A nanobody against a zinc-ribbon protein

The target is a zinc-ribbon 15 domain-containing protein from Aurantiacibacter gangjinensis, or possibly one domain of it.

Target sequence: MFNTIRMGHKRLDTISAYMSYGSKLTIKCLSCGHRIELDPAKTYWFFIKRRWSTKILDAKRRFRCSECDQKRIDIYPGGLV

Starting nanobody (VHH): QVQLQESGGGLVQPGGSLRLSCAASGTGIKIDLMGWYRQAPGKERELVASIIGGPFKMYAESVEGRFTISRDNVKNTLYLQMNSLKPEDTAMYYCRDDDTESWGQGTQVTVSS

This is the structural model for those sequences.
């Protein structure tokens, strides 16, 4: 099941969609519950500079929890910017 | 401005291990984005591993499972533990603070018999 979120008429399926909507990205470890909110513009440019896919489903695979070392990651809307 | 100094590079045989250190000064208590990059001769600098906001980290696919990034907030030091080294890992390794865009001077890692 893909983790695609709708906000009104917008799909939040890319980092740039979060940037356009004005939402931070919440990165959560599903194994141990640690989470942070990342700025969408900074995250977008971090991925672009590295030529990484900015689709949320692909972006999840780039994160690893440093507490439990698991790659069970969810990305969903955080606070508005 | 962050000042970064790498150490721990050297010559190692294939299959060997090295631990790189990056001493940071001038940083505040929070470190949002710090990472290790490498550049082999004739190639562009590439990300090896990065810490993201403290509770998360990222690795290049070529090093996942072999390298471990970590930090010591008391010593303000970023580490890269490199295991199962391959000749393809030969490069100059740089520490970078992605938030301030500061680079260290680099430390050479050479994997050769």
């Amino acid at each position: 099941m893909f983790n695609t979120i709708r906000m009104g008429h917008k799909r939040l399926d890319t980092i740039s969609a979060y940037m356009s909507y004005g939402s931070k990205l919440t990165i959560k470890c599903l194994s141990c519950g640690h989470r942070i909110e990342l700025d969408p513009a900074k995250t977008y440019w971090f991925f672009i500079k590295r030529r990484w896919s900015t689709k949320i489903l692909d972006a999840k695979r780039r994160f690893r929890c440093s507490e439990c070392d698991q790659k069970r990651i969810d990305i969903y809307p955080g606070g508005l910017v | 401005q962050v000042q970064l100094q790498e150490s721990g590079g050297g010559l190692v045989q294939p299959g060997g291990s090295l631990r790189l250190s990056c001493a940071a000064s001038g940083t505040g208590i929070k470190i949002d984005l710090m990472g290790w990059y490498r550049q082999a001769p004739g190639k562009e600098r590439e990300l090896v591993a990065s810490i993201i906001g403290g509770p998360f980290k990222m690795y290049a696919e070529s090093v996942e499972g072999r390298f471990t990034i970590s930090r010591d907030n008391v010593k303000n030091t970023l580490y890269l533990q490199m295991n199962s080294l391959k000749p393809e890992d030969t490069a100059m390794y740089y520490c970078r603070d992605d938030d301030t865009e500061s680079w260290g001077q680099g430390t050479q890692v050479t994997v050769s018999s």

The site spans target strands (I27 to C29, H34 to L38), helical residues such as K42, F46 and R50, and loop residues including F63 to S66. Numbering runs sequentially along each chain rather than by an antibody scheme, and every change is in the binder. All structures and rankings come from computation, not measurement. The starting nanobody, our first working design, has no reliable predicted placement on the target.

Round 1. L33F, in CDR1, ranks far higher and is kept. The binder now takes a defined position, with its F33 against target L38. The larger, flat ring may offer hydrophobic surface that leucine cannot.

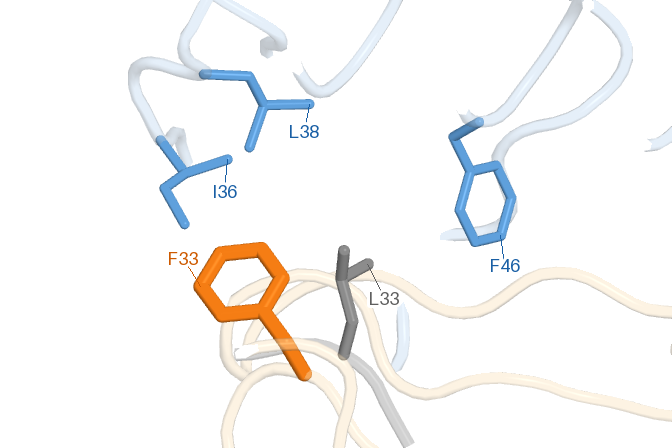
L33F, with the old side chain in gray, the new in orange, and target I36, L38 and F46 in blue. Dashes in these pictures mark polar contacts in a single prediction; the text follows the consensus of the predictions, so the two can differ.

Round 2. F56Y/D98S ranks far lower and is dropped. Binder F56, in CDR2, sits among target I27, C29, I36, F63, C65 and I73, while D98, in CDR3, only grazes target F46. After the changes, no reliable placement remains. A hydroxyl may be unwelcome in that largely nonpolar pocket, though the lost CDR3 charge could also matter.

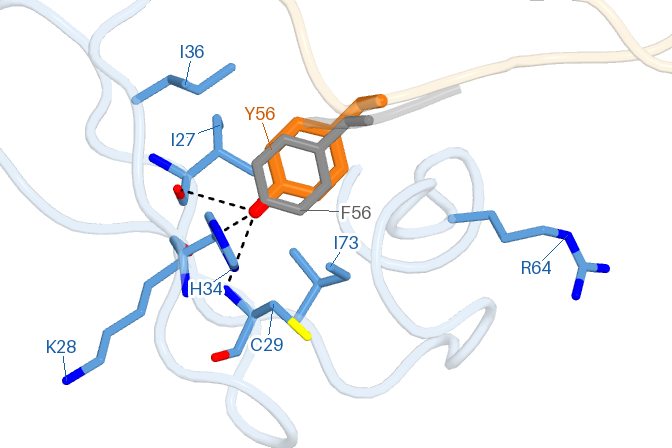
F56Y among target I27, C29, H34, I36 and I73.

Round 3. With F33I/G53A/G54D, the design ranks far lower. It gives up the ring that meets target L38 and adds side chains to two CDR2 glycines that brush target I36 and S66. Its position becomes uncertain, so the contacts cannot single out a cause. The working design stands.

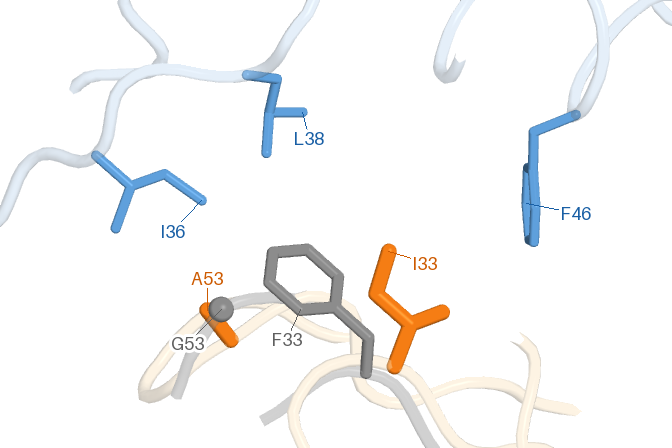
F33I and G53A beside target I36, L38 and F46.

Round 4. D32E/K57L/D98E ranks far higher and becomes the working design. In CDR2, L57 loses lysine's salt bridge to target D69 but keeps the backbone hydrogen bond to target R64. The longer binder E98 rests against target F46, and binder F33 shifts there from target L38. Position 32, in CDR1, has no lasting contact either way. Fuller coverage of target F46 may help, as may less positive charge near a basic site, but no change is isolated.

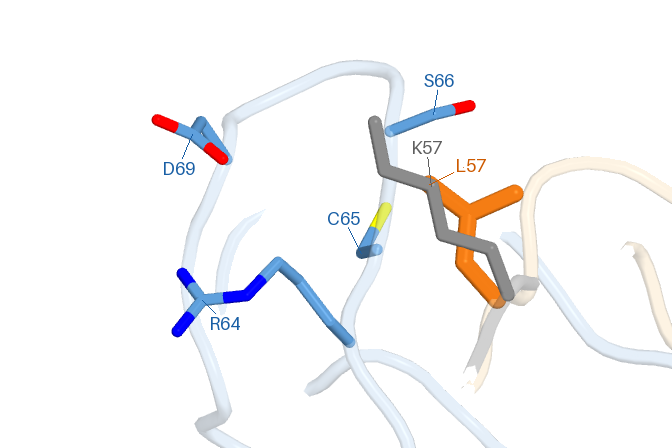
K57L near target R64, C65, S66 and D69.

Round 5. Y59S, in CDR2, ranks far lower, so tyrosine stays. Its ring lies against target R64, whereas serine only skims target R62. Binder I52 also loses target F46, which binder M58 picks up. Serine is probably too short to replace the ring against arginine.

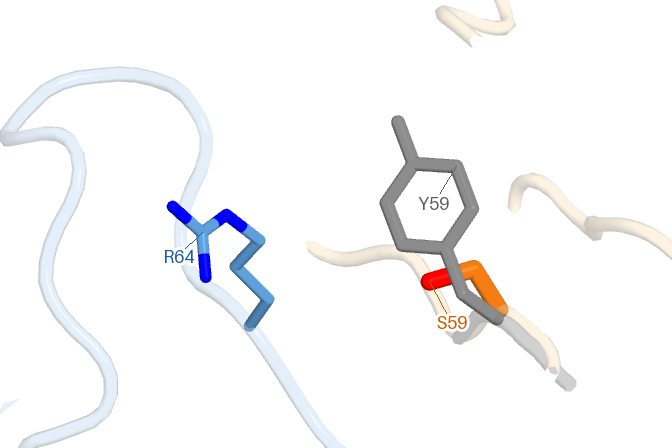
Y59S with target R64.

Round 6. The pair F33V/G54L ranks far lower and is discarded. Binder V33 fails to reach target F46, and L54, despite its bulk, only brushes target I36 and S66. Binder F56 also loses target C65. The missing ring, crowding in CDR2, or both could be responsible.

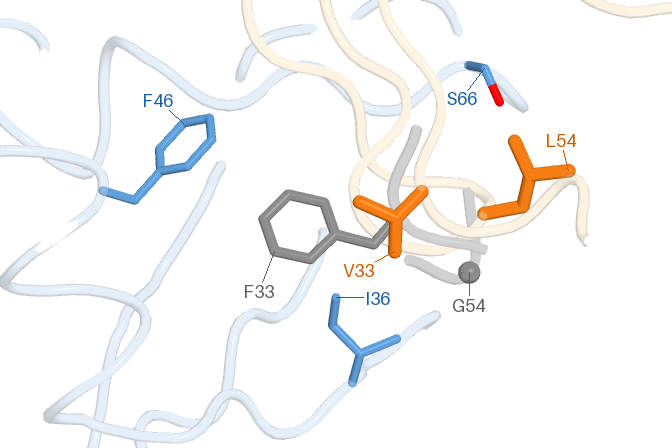
G54L and F33V with target I36, F46 and S66.

Round 7. Y59F ranks lower and is not kept. The ring still meets target R64, but binder M58 again replaces I52 against target F46. Since serine costs more, both the ring and its hydroxyl seem to contribute, although no hydrogen bond to the target explains the hydroxyl's role.

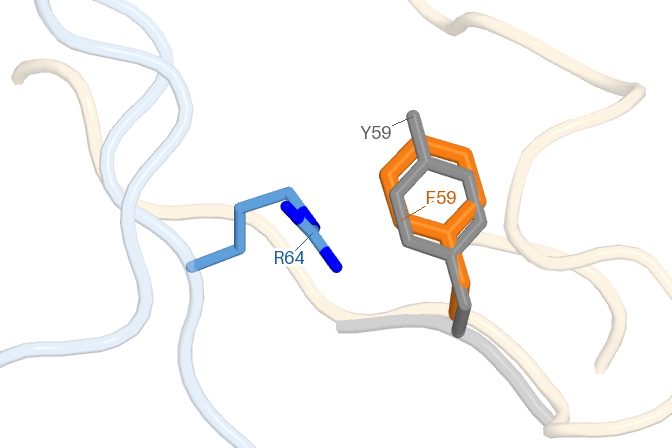
Y59F with target R64.

Round 8. G53W/F56W/L57V, all in CDR2, ranks far lower and is set aside. The model can no longer place the binder reliably. Tryptophan may overfill the pocket holding binder F56 or crowd target I36 from position 53, and branched valine might disturb the backbone pairing with target R64.

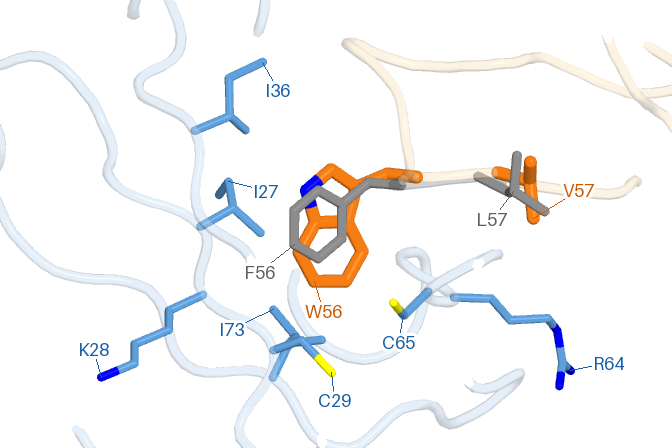
F56W and L57V among target I27, C29, I36, R64 and I73.

Round 9. P55R/T100S ranks higher, and both changes carry forward. In CDR2, proline lies against target H34, C65 and E67. Arginine instead contacts target H34 and I36, adds a hydrogen bond to that histidine, and preserves the backbone bonds to target S66. Binder F56 regains target F63. Position 100, in CDR3, makes no lasting contact before or after, so R55 is the likelier contributor, though it is not tested alone.

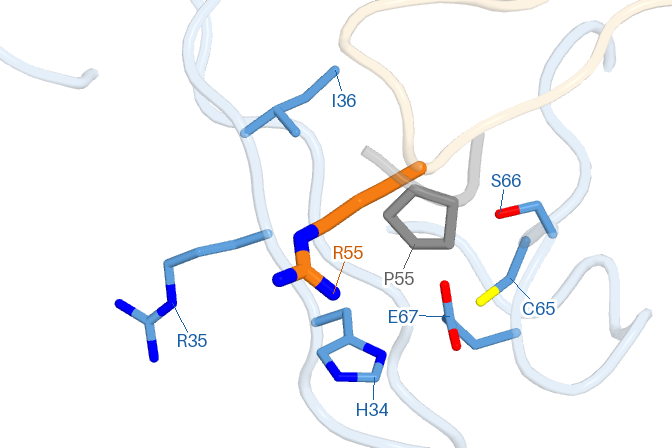
P55R beside target H34, I36, C65, S66 and E67.

Round 10. R55D/F56S ranks far lower, leaving the working design as it is. No dependable placement survives. Serine presumably leaves the hydrophobic pocket empty, and aspartate lacks arginine's reach across target H34 and I36.

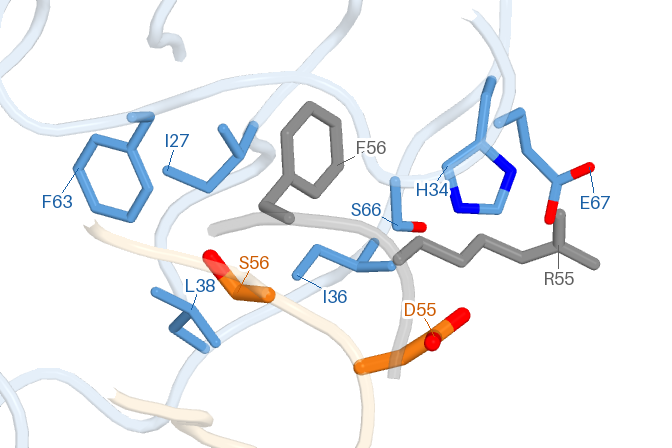
F56S and R55D with target I27, H34, I36, F63 and S66.

Round 11. Combining F33I/G54L/E98D gives a design that ranks far lower and is dropped. Binder L54 gains a backbone hydrogen bond to target S66, but binder I33 loses target F46 and D98 scarcely reaches it. Uncovering that aromatic side chain plausibly costs more than the new bond returns.

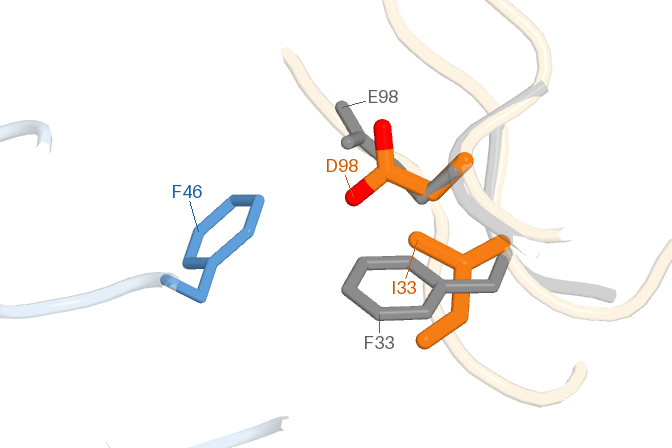
E98D and F33I with target F46.

Round 12. I52L/G54R, in CDR2, ranks far lower and is not adopted. Binder I52 touches target L38 and F63, while leucine keeps only the latter. Binder R54 adds a backbone hydrogen bond to target S66, yet binder F33, R55 and F56 lose target F46, I36 and F63, respectively. These scattered losses suggest a poorer overall fit.

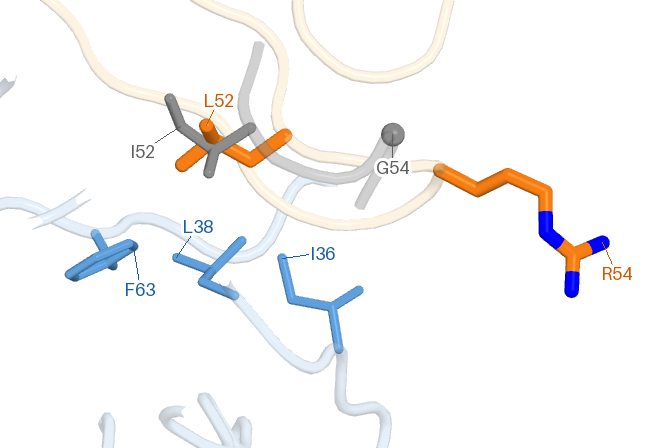
I52L and G54R near target I36, L38 and F63.

Round 13. M34I/I52V/M58I ranks higher and is the new working design. In CDR2, V52 retains target L38 and F63, and I58 retains target W52, R62 and F63 while releasing target F47. Position 34, in CDR1, has no lasting contact either way. The gains appear at binder E32, which now meets target L38, hydrogen bonds to the backbone of target D39 and forms a salt bridge with target K42. Binder R96 no longer sits near the like charge of target K49, though framework contacts with target R50 and R51 are lost. The compact, branched side chains may together let the loops settle differently.

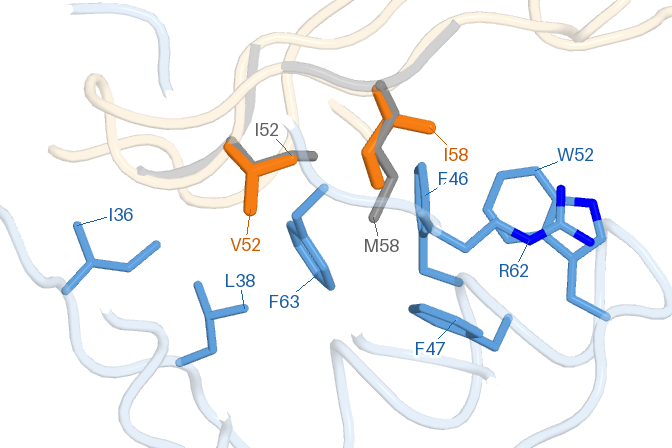
M58I and I52V among target L38, F47, W52, R62 and F63.

Round 14. G53S/R55V/E98D ranks about level and is not carried forward. Binder S53 fits more closely against target I36. Binder V55 loses target H34 but keeps the backbone bonds to target S66. Binder D98 holds target F46 and the salt bridges that E98 by now makes with target K49 and R50. The changes may each be tolerated, or their effects may cancel.

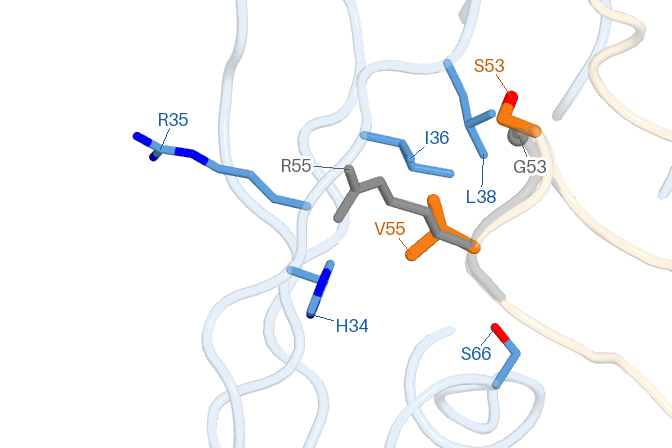
R55V and G53S beside target H34, I36 and S66.

Round 15. F33L/L57Y ranks far lower and is discarded. Binder F33 now spans target K42, T43 and F46, whereas leucine holds none of them, and neighbouring binder E32 loses its contacts too. Binder Y57 keeps the same contacts with target R64 and S66 as L57. Together with round 1, this points to the lost ring, without clearing tyrosine.

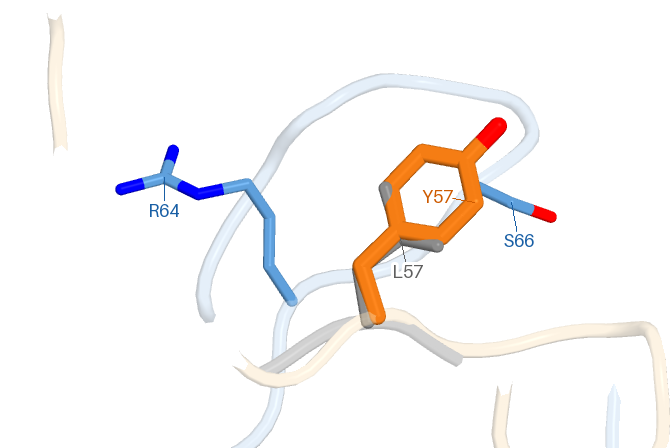
L57Y with target R64 and S66.

Round 16. L57P ranks lower, so leucine stays. A backbone hydrogen bond with target R64 persists, and proline adds packing there. However, binder E32 loses its hydrogen bond to target D39, and binder E98 its salt bridge to target K49. Proline's rigid backbone may tilt the binder enough to loosen these other contacts.

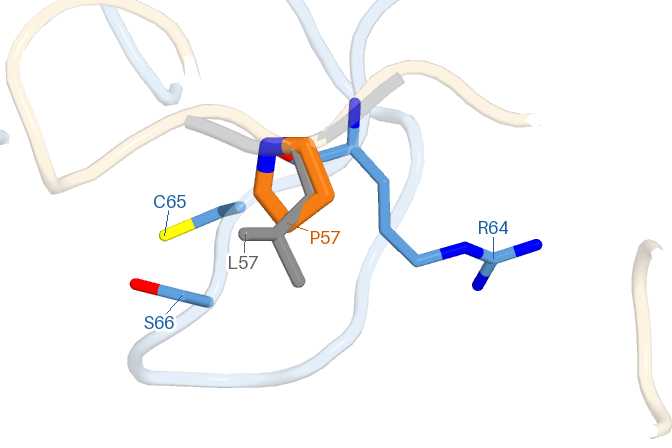
L57P with target R64, C65 and S66.

The best design overall comes from round 13 and carries D32E/L33F/M34I/I52V/P55R/K57L/M58I/D98E/T100S. It ranks far higher than the start, and its interface is predicted with confidence.

Final sequence: QVQLQESGGGLVQPGGSLRLSCAASGTGIKIEFIGWYRQAPGKERELVASIVGGRFLIYAESVEGRFTISRDNVKNTLYLQMNSLKPEDTAMYYCRDEDSESWGQGTQVTVSS

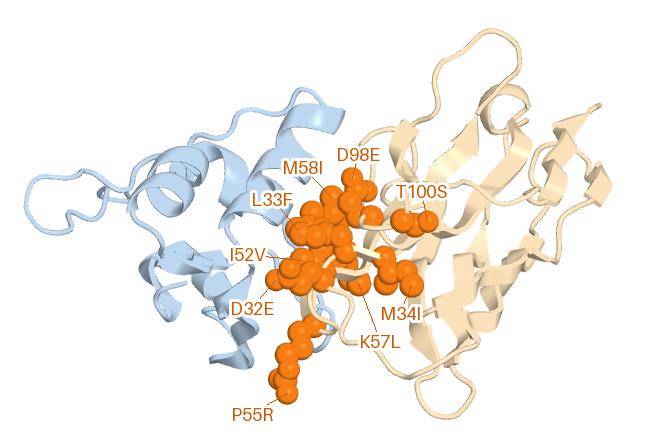
The final complex, with the target in pale blue, the binder in pale orange and side chains that differ from the start as orange spheres.

What does this target want? The predictions favor two phenylalanines: binder F33 against the helix bearing target F46, and binder F56 in the pocket around target I27, I36, F63 and I73. Every design with an aliphatic residue at 33 or a replacement at 56 ranks far lower than its counterpart, although 56 never changes alone.

Around them, the favored CDR2 pairs its backbone at 55 and 57 with target S66 and R64. It has arginine at 55 (valine may also serve), leucine at 57, compact hydrophobic residues at 52 and 58, and tyrosine at 59. Acidic binder residues at 32, 64, 98 and 99 complement target K42, K49, R50 and R64. The predictions argue against proline at binder 57 and serine or phenylalanine at 59. They also favor keeping binder G54, though its replacements are only tried alongside other changes.